Client: This site on a Bifidobacterium tail assembly chaperone mixes greasy helix surfaces with acidic side chains and a charged loop. How can an antibody Fv satisfy both kinds of chemistry?

The target: MTAKKNDTETPKKEFPETFGQLVEEYPELKGLPELVPARDFNAEQSADFTVLLTLLDTQMPGLDAKDDPMDAALLVARVVSISNDFYKGLAKDEKAYEQWATGRDGNVLFSAFLALSMFYRVELGKSEASRTPTETARSN

The starting design: VH: QVQLQQPGAELVKPGASVKLSCKASGYNFLGIPMHWVKQRPGRGLEWIGRIFPSSGVTKYNEKFKSKATLTVDKPSSTAYMQLSSLTSEDSAVYYCAREKNWNFFSLAYWGQGTTLTVSS VL: QAVVTQESALTTSPGETVTLTCRSSTGAVADRYVANWVQEKPDHLFTGLIGGTSKRLPGVPARFSGSLIGDKAALTITGAQTEDEAIYFCALSRRRTFVFGGGTKLTVL

A model of the two together, with the target as the first chain:
């Protein structure tokens, strides 16, 4: 008898189910070249993504980005810099990625990276939930 | 603190247009979508639509597609909703509301609303 | 488009447990939606209470809880207090769009 995972979690129903749908809802991502999917993250990519998510979860509630325009700009710059390093490392064609990321408004990149991070958080959660962590068949 | 500041009241004539404002402070305005909600007396709430301030991209409730237009002014951190071809059915309180954070979309923070009266 | 239905009014007493429900015309709430709850106090003071169906928002007292009961979403107030007298709206969400119920007026006597 299979126990159903808690699929009532907010992120899954609130996020697009495919990358194509994501781009339709978040046109900031138009033209983004193919990235490594969450299910194919190596250990370093998974750890680096945790750092990115930790930055977003701690900084985005915005207490430090109050009405001061400089504080807001610094948050945008920090998020964009760390996100770009991470997602560039996922690009299967790094030159195409650099072209997509070049000449863009920083606020547009900020929004694009938030959308990507939401999508990948859900996709990585799905990948983790589909595994059988107690199975000993992994003796390779 | 997160604050969403709206004017208290607007009085307009039928057939006119009005542009309602919502000035945001206490967070990164560009990073979080802004939503608009209509409340008529005795009639609960209706979701009108949302806007992503960074890109200007909108999504509307089908009922409001021809009535409402959502925009932002990035420098002033102000969201706007223009309502066109006003009738008495548009008399209501209109709220702006912000999602909790980048990854949790519940409408956690609300403005105090603008009471729109459409009077002939 | 879904019609979201709530009790129009409920009465409780201080210290009692009361449960408000939220139903979707499209079937079980959890099939398509995440449930959210907001509180309206006089004059037009809206505060988010519950998001993600069961997650309390910051600053919300522990007596408020969200859940699923059968096909409905539910807001439970365990040990109601006089300041809980308010109108409670259910908001069902999907893809960052919302459908609101008509609201439940809770009286605490």
């Amino acid at each position: 008898m299979t126990a159903k995972k808690n699929d009532t979690e907010t992120p899954k129903k609130e996020f697009p189910e495919t990358f194509g749908q994501l781009v339709e809802e978040y046109p900031e991502l138009k033209g983004l070249p193919e990235l490594v999917p969450a299910r194919d993250f190596n250990a370093e990519q998974s750890a680096d993504f945790t750092v990115l998510l930790t930055l977003l979860d701690t900084q985005m509630p915005g207490l430090d980005a109050k009405d001061d325009p400089m504080d807001a700009a610094l948050l945008v710059a920090r998020v964009v810099s760390i996100s770009n390093d991470f997602y560039k490392g996922l690009a299967k064609d790094e030159k195409a990625y650099e072209q997509w990321a070049t000449g863009r408004d920083g606020n547009v990149l900020f929004s694009a990276f938030l959308a990507l991070s939401m999508f990948y958080r859900v996709e990585l959660g799905k990948s983790e939930a589909s595994r059988t962590p107690t199975e000993t068949a992994r003796s390779n | 603190q997160v604050q969403l500041q709206q004017p208290g009241a607007e009085l307009v004539k039928p057939g006119a247009s009005v542009k309602l404002s919502c000035k945001a402070s206490g967070y990164n305005f560009l990073g979080i979508p802004m939503h608009w909600v209509k409340q008529r007396p005795g009639r609960g709430l209706e979701w009108i639509g949302r806007i992503f301030p960074s890109s200007g991209v909108t999504k509307y409730n089908e009922k409001f597609k021809s009535k409402a237009t959502l925009t932002v002014d990035k420098p002033s951190s102000t969201a706007y909703m223009q309502l066109s071809s006003l009738t008495s059915e548009d008399s209501a309180v209109y709220y702006c509301a912000r999602e909790k954070n980048w990854n949790f979309f519940s409408l956690a923070y609300w403005g105090q609303g603008t009471t729109l009266t459409v009077s002939s | 488009q879904a019609v979201v239905t709530q009790e129009s009014a409920l009465t409780t007493s201080p210290g009692e447990t009361v449960t408000l429900t939220c139903r979707s015309s499209t079937g079980a709430v959890a099939d398509r939606y995440v449930a959210n709850w907001v509180q309206e106090k006089p004059d037009h003071l809206f505060t988010g209470l519950i998001g993600g169906t069961s997650k309390r928002l910051p600053g919300v007292p522990a007596r408020f809880s969200g859940s699923l009961i059968g096909d409905k979403a539910a807001l439970t107030i365990t040990g109601a207090q006089t300041e809980d007298e308010a109108i409670y709206f259910c908001a069902l969400s999907r893809r960052r769009t919302f459908v609101f119920g008509g609201g439940t007026k809770l009286t605490v006597l």

Consultant: Buried charges need partners, while nonpolar patches need a close fit. Every structure and binding effect here comes from a computer prediction, not a measurement. H: and L: mark the binder's heavy and light chains, target residues have no prefix, and numbering is sequential along each chain. The template is the best design so far.

Client: Which binds more strongly, H:N103Y or the starting template?

Consultant: The template, by a wide predicted margin. In CDR-H3, H:N103 rests against R121. The tyrosine candidate has no reliable placement, so crowding is only a guess.

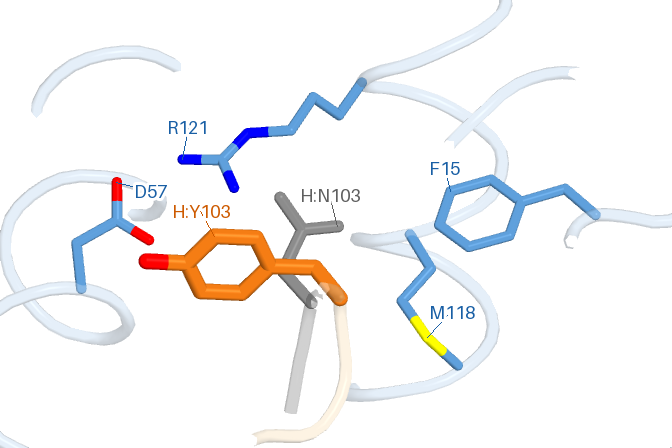
H:N103Y overlaid on the template's pose near D57, M118 and R121, with the old side chain gray, the new orange and target residues blue. Here and below, any dashes link polar atoms that lie close in one sampled model; the text counts only contacts that most of the models share.

Client: Does H:R50K strengthen, weaken or preserve binding?

Consultant: Weakens it greatly, by this estimate. H:R50 in CDR-H2 forms a salt bridge with E25, and with lysine the complex becomes uncertain. The charge is unchanged, so arginine's reach and forked tip probably matter.

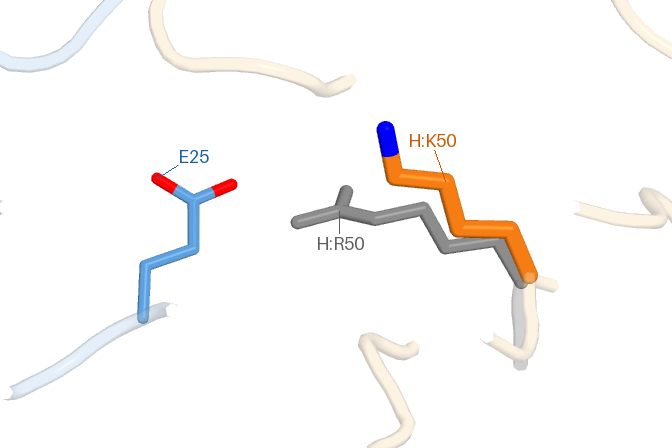
H:R50K overlaid on the template's pose beside E25.

Client: Verdict on H:L30Y/H:F52H?

Consultant: Predicted beneficial, and it becomes the template. In CDR-H1, leucine only grazes N107, whereas tyrosine lies against it. In CDR-H2, histidine meets Y26, where phenylalanine had no lasting contact. Elsewhere, contacts with D64 and E28 appear, while H:W102 loses its hydrogen bond to D57. Neither substitution can take sole credit.

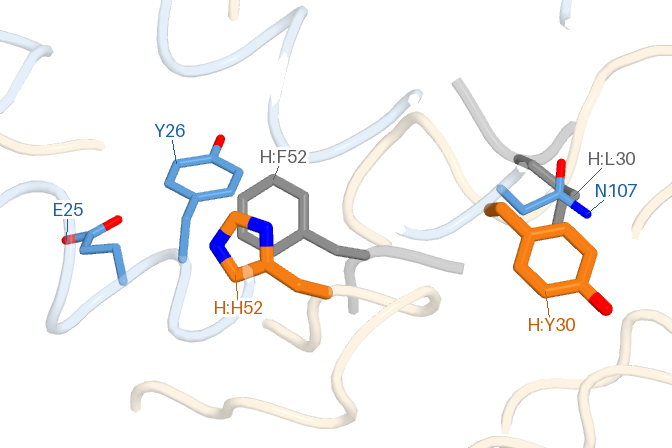
H:L30Y/H:F52H with E25, Y26 and N107.

Client: How does L:V34D rank against that template?

Consultant: The template is expected to bind more strongly. This CDR-L1 valine touches P11, K13 and E14. Aspartate adds a hydrogen bond to the K13 backbone but puts negative charge beside E14, and repulsion likely outweighs the gain.

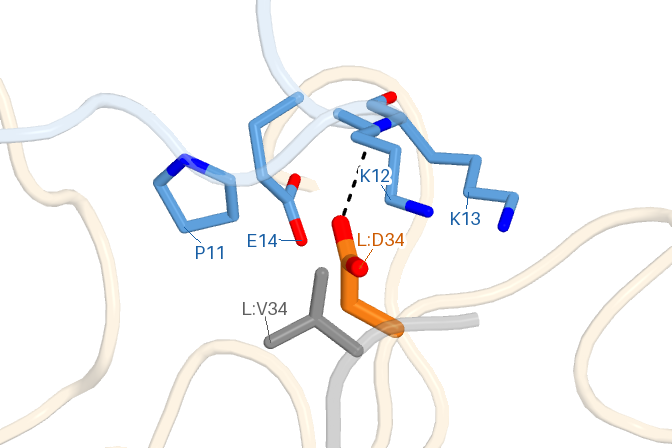
L:V34D among P11, K12, K13 and E14.

Client: Your estimate for H:Y30G/H:F104M?

Consultant: It preserves binding, by this estimate, and the template stays. Glycine gives up the N107 contact, and methionine loses phenylalanine's faint touch on E9 and T10. Other contacts shift both ways, so neither ring seems essential here.

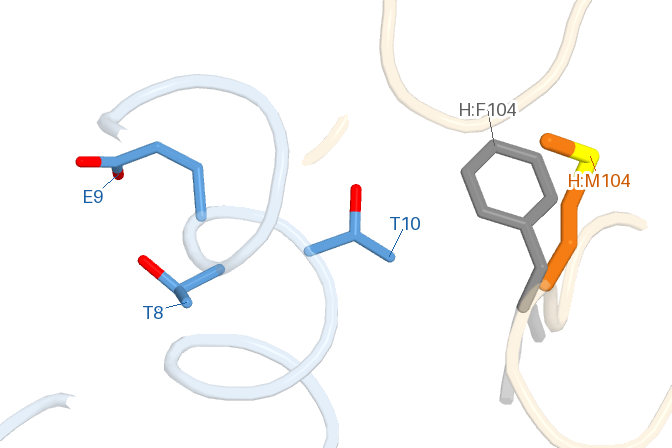
H:F104M near T8, E9 and T10.

Client: Verdict on H:F105H?

Consultant: Detrimental, as modelled. In CDR-H3, H:F105 nestles among T10, E14, F15 and M118. Histidine keeps only F15, and H:S54 loses its hydrogen bonds. A smaller, polar ring probably suits this partly greasy patch less well.

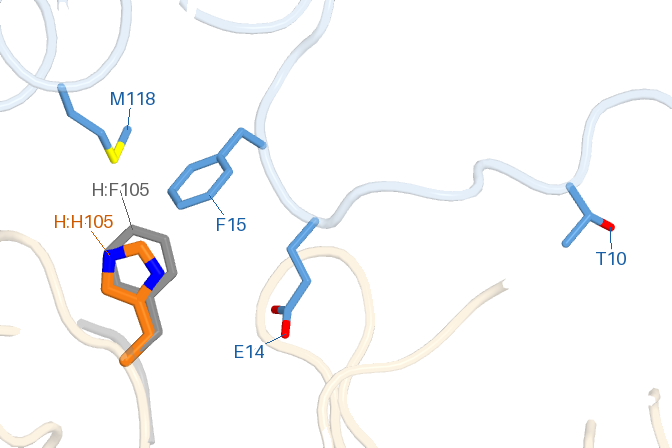
H:F105H with T10, E14, F15 and M118.

Client: Rank H:S54H/L:R96L against the template.

Consultant: The template is predicted to be far stronger. H:S54 in CDR-H2 hydrogen-bonds to E28 and S111. L:R96 in CDR-L3 bonds to Y26 and, through its backbone, E14. The candidate finds no dependable pose. Leucine cannot replace arginine's polar tip, but either substitution could be responsible.

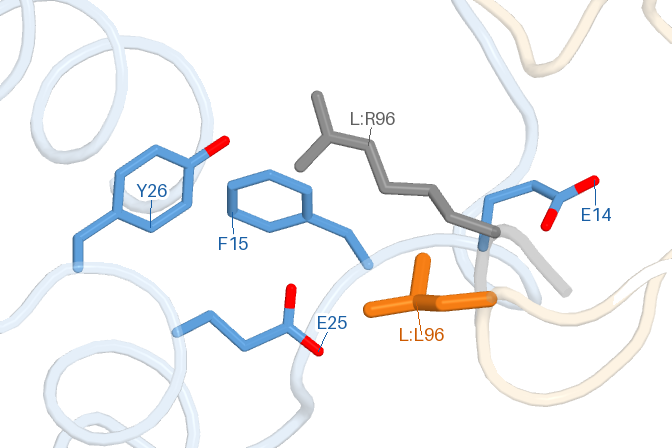
L:R96L overlaid on the template's pose near E14, F15, E25 and Y26.

Client: What would H:F105Y/L:Y33F do to binding?

Consultant: Weaken it, by this estimate. Tyrosine keeps E14, F15 and M118 but loses T10. In CDR-L1, the backbone hydrogen bond from L:Y33 to K13 fades to a glancing contact. Either loss could contribute.

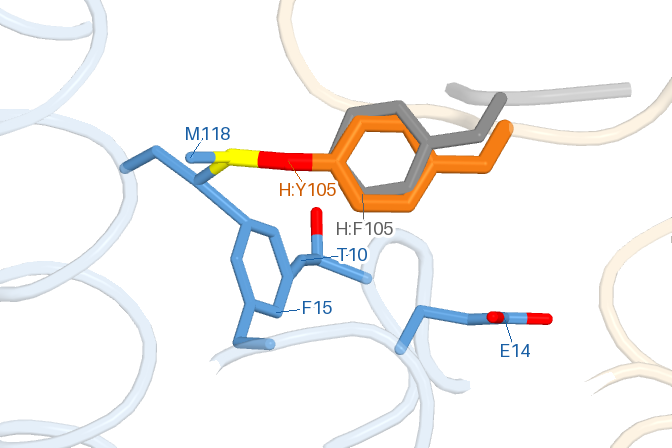
H:F105Y with T10, E14, F15 and M118.

Client: Verdict on H:S54I/L:R94K?

Consultant: Computed to be beneficial, so both carry forward. Isoleucine trades serine's hydrogen bonds for packing against N107, V108 and S111, and H:H52 now bonds to S111. In CDR-L3, lysine skims K13 and E14 just as arginine did. Nonpolar contact with the helix is a plausible cause, though not an isolated one.

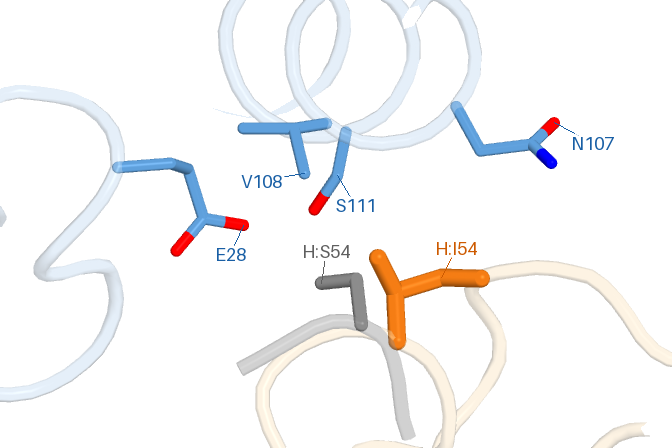
H:S54I with E28, N107, V108 and S111.

Client: Which is stronger, H:H52Y/L:K94R or the template?

Consultant: The template, in the prediction. Tyrosine touches S111 but loses histidine's hydrogen bond to it and the Y26 contact. The restored arginine gains a salt bridge with E17, apparently too little to compensate.

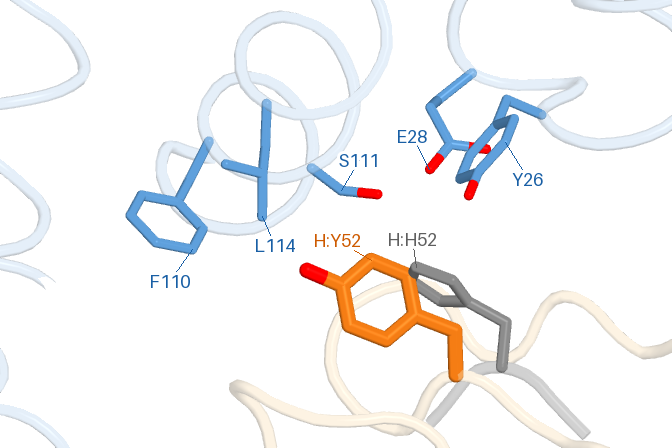
H:H52Y with Y26, E28, F110, S111 and L114.

Client: Can you estimate the effect of H:Y30W/L:R96F?

Consultant: It should weaken binding sharply. In this template H:Y30 leans on F110, while L:R96 bonds to E14 and Y26 and pairs with E25. The candidate's placement is unresolved. Phenylalanine offers E25 no countercharge, although tryptophan's bulk may also hurt.

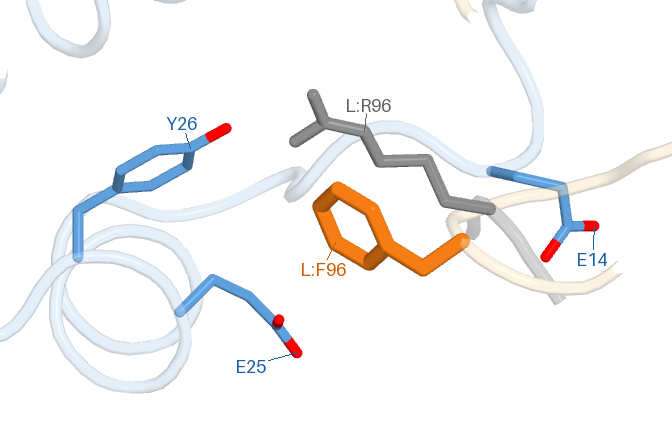
L:R96F with E14, E25 and Y26.

Client: Verdict on H:F105W?

Consultant: Predicted detrimental. Tryptophan keeps phenylalanine's neighbors and adds a backbone hydrogen bond to T10, but L:R95 loses its backbone pairing with K13. The larger ring may disturb that loop. Of the rings tried here, phenylalanine seems to fit best.

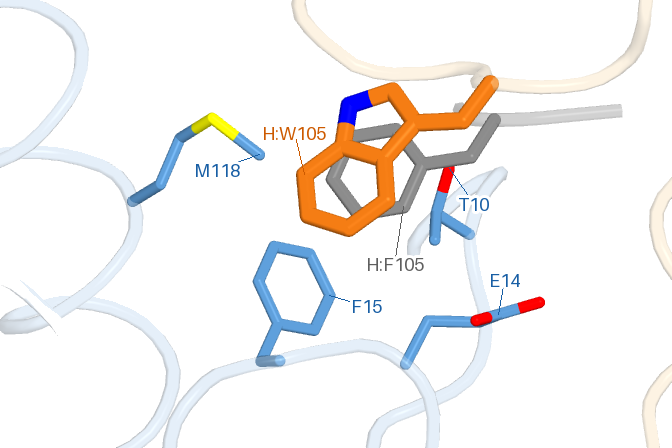
H:F105W with T10, E14, F15 and M118.

Client: How does H:G31P compare with the template?

Consultant: The candidate appears stronger in the prediction and replaces it. Glycine makes no stable contact, whereas proline sits against F110 and S111. It probably supplies nonpolar surface and may stiffen CDR-H1. H:Y27 moves from D64 to A72, and CDR-H3 contacts with T10 lapse.

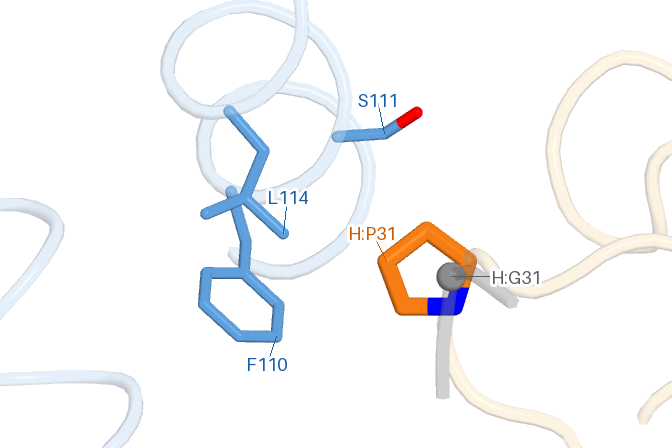
H:G31P with F110, S111 and L114.

Client: Does H:R98W/L:R96H strengthen, weaken or preserve binding?

Consultant: Weakens it severely, by this estimate. H:R98, at the base of CDR-H3, forms a salt bridge with D64, while L:R96 holds E14 and Y26. Without them, no trustworthy pose emerges. Removing two positive charges from an acidic site is a likely cause, though their shares are unknown.

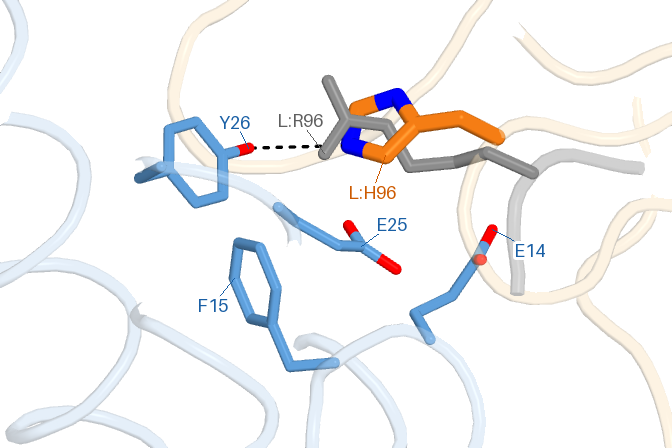
L:R96H overlaid on the template's pose near E14, F15, E25 and Y26.

Client: Verdict on H:N103S/L:K94Q?

Consultant: Beneficial, as modelled, making it the template. Asparagine lies against M118, whereas serine just brushes P11, M118 and R121. Glutamine loses lysine's backbone bond to E14. However, H:N101 gains hydrogen bonds to D64 and the M60 backbone. A smaller residue may let CDR-H3 settle better, but the light-chain substitution could also contribute.

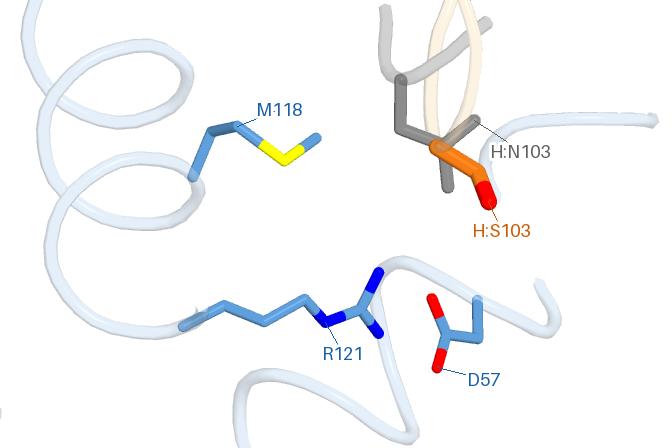
H:N103S with D57, M118 and R121.

Client: Rank H:S103Y against the template.

Consultant: The template is predicted to bind more strongly. Tyrosine makes fuller contact with M118, but H:N101 loses its bond to M60, and CDR-H2 contacts with E25 and Y26 drop away. Together with H:N103Y, this suggests that bulk here unsettles the wider interface.

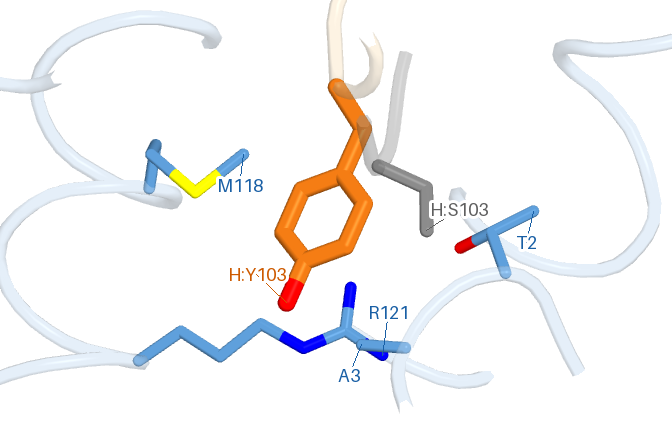
H:S103Y with T2, A3, M118 and R121.

Client: Which design is best overall?

Consultant: The one carrying H:L30Y/H:G31P/H:F52H/H:S54I/H:N103S/L:R94Q. It is predicted to bind far better than the start, with a confidently modelled interface.

Its sequence: VH: QVQLQQPGAELVKPGASVKLSCKASGYNFYPIPMHWVKQRPGRGLEWIGRIHPISGVTKYNEKFKSKATLTVDKPSSTAYMQLSSLTSEDSAVYYCAREKNWSFFSLAYWGQGTTLTVSS VL: QAVVTQESALTTSPGETVTLTCRSSTGAVADRYVANWVQEKPDHLFTGLIGGTSKRLPGVPARFSGSLIGDKAALTITGAQTEDEAIYFCALSQRRTFVFGGGTKLTVL

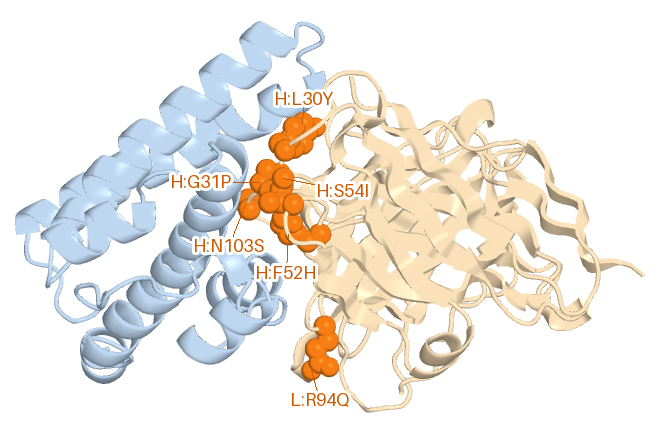
The final complex, with the target pale blue, the binder pale orange and side chains that differ from the start as orange spheres.

Client: So what does this target want?

Consultant: The predictions favor arginines at its polar anchors: H:R50 at E25, H:R98 at D64, and L:R96 at E14 and Y26. Only H:R50 was substituted alone, so the case for the others is less direct. Light-chain backbone hydrogen bonds hold K13 and E14.

On the helices, they favor fitted nonpolar side chains: H:P31 against F110 and L114, H:I54 against V108, and H:F105 between M118 and the loop's F15. H:W102, never substituted, spans L53, L56, M60, L114 and M118. Histidine appears to suit H:52 by reaching both Y26 and S111, and a small polar residue suits H:103.

They disfavor negative charge beside E14, tyrosine at H:103, other rings at H:105 and replacing the anchoring arginines, even with lysine at H:50. An added contact does not by itself promise better predicted binding.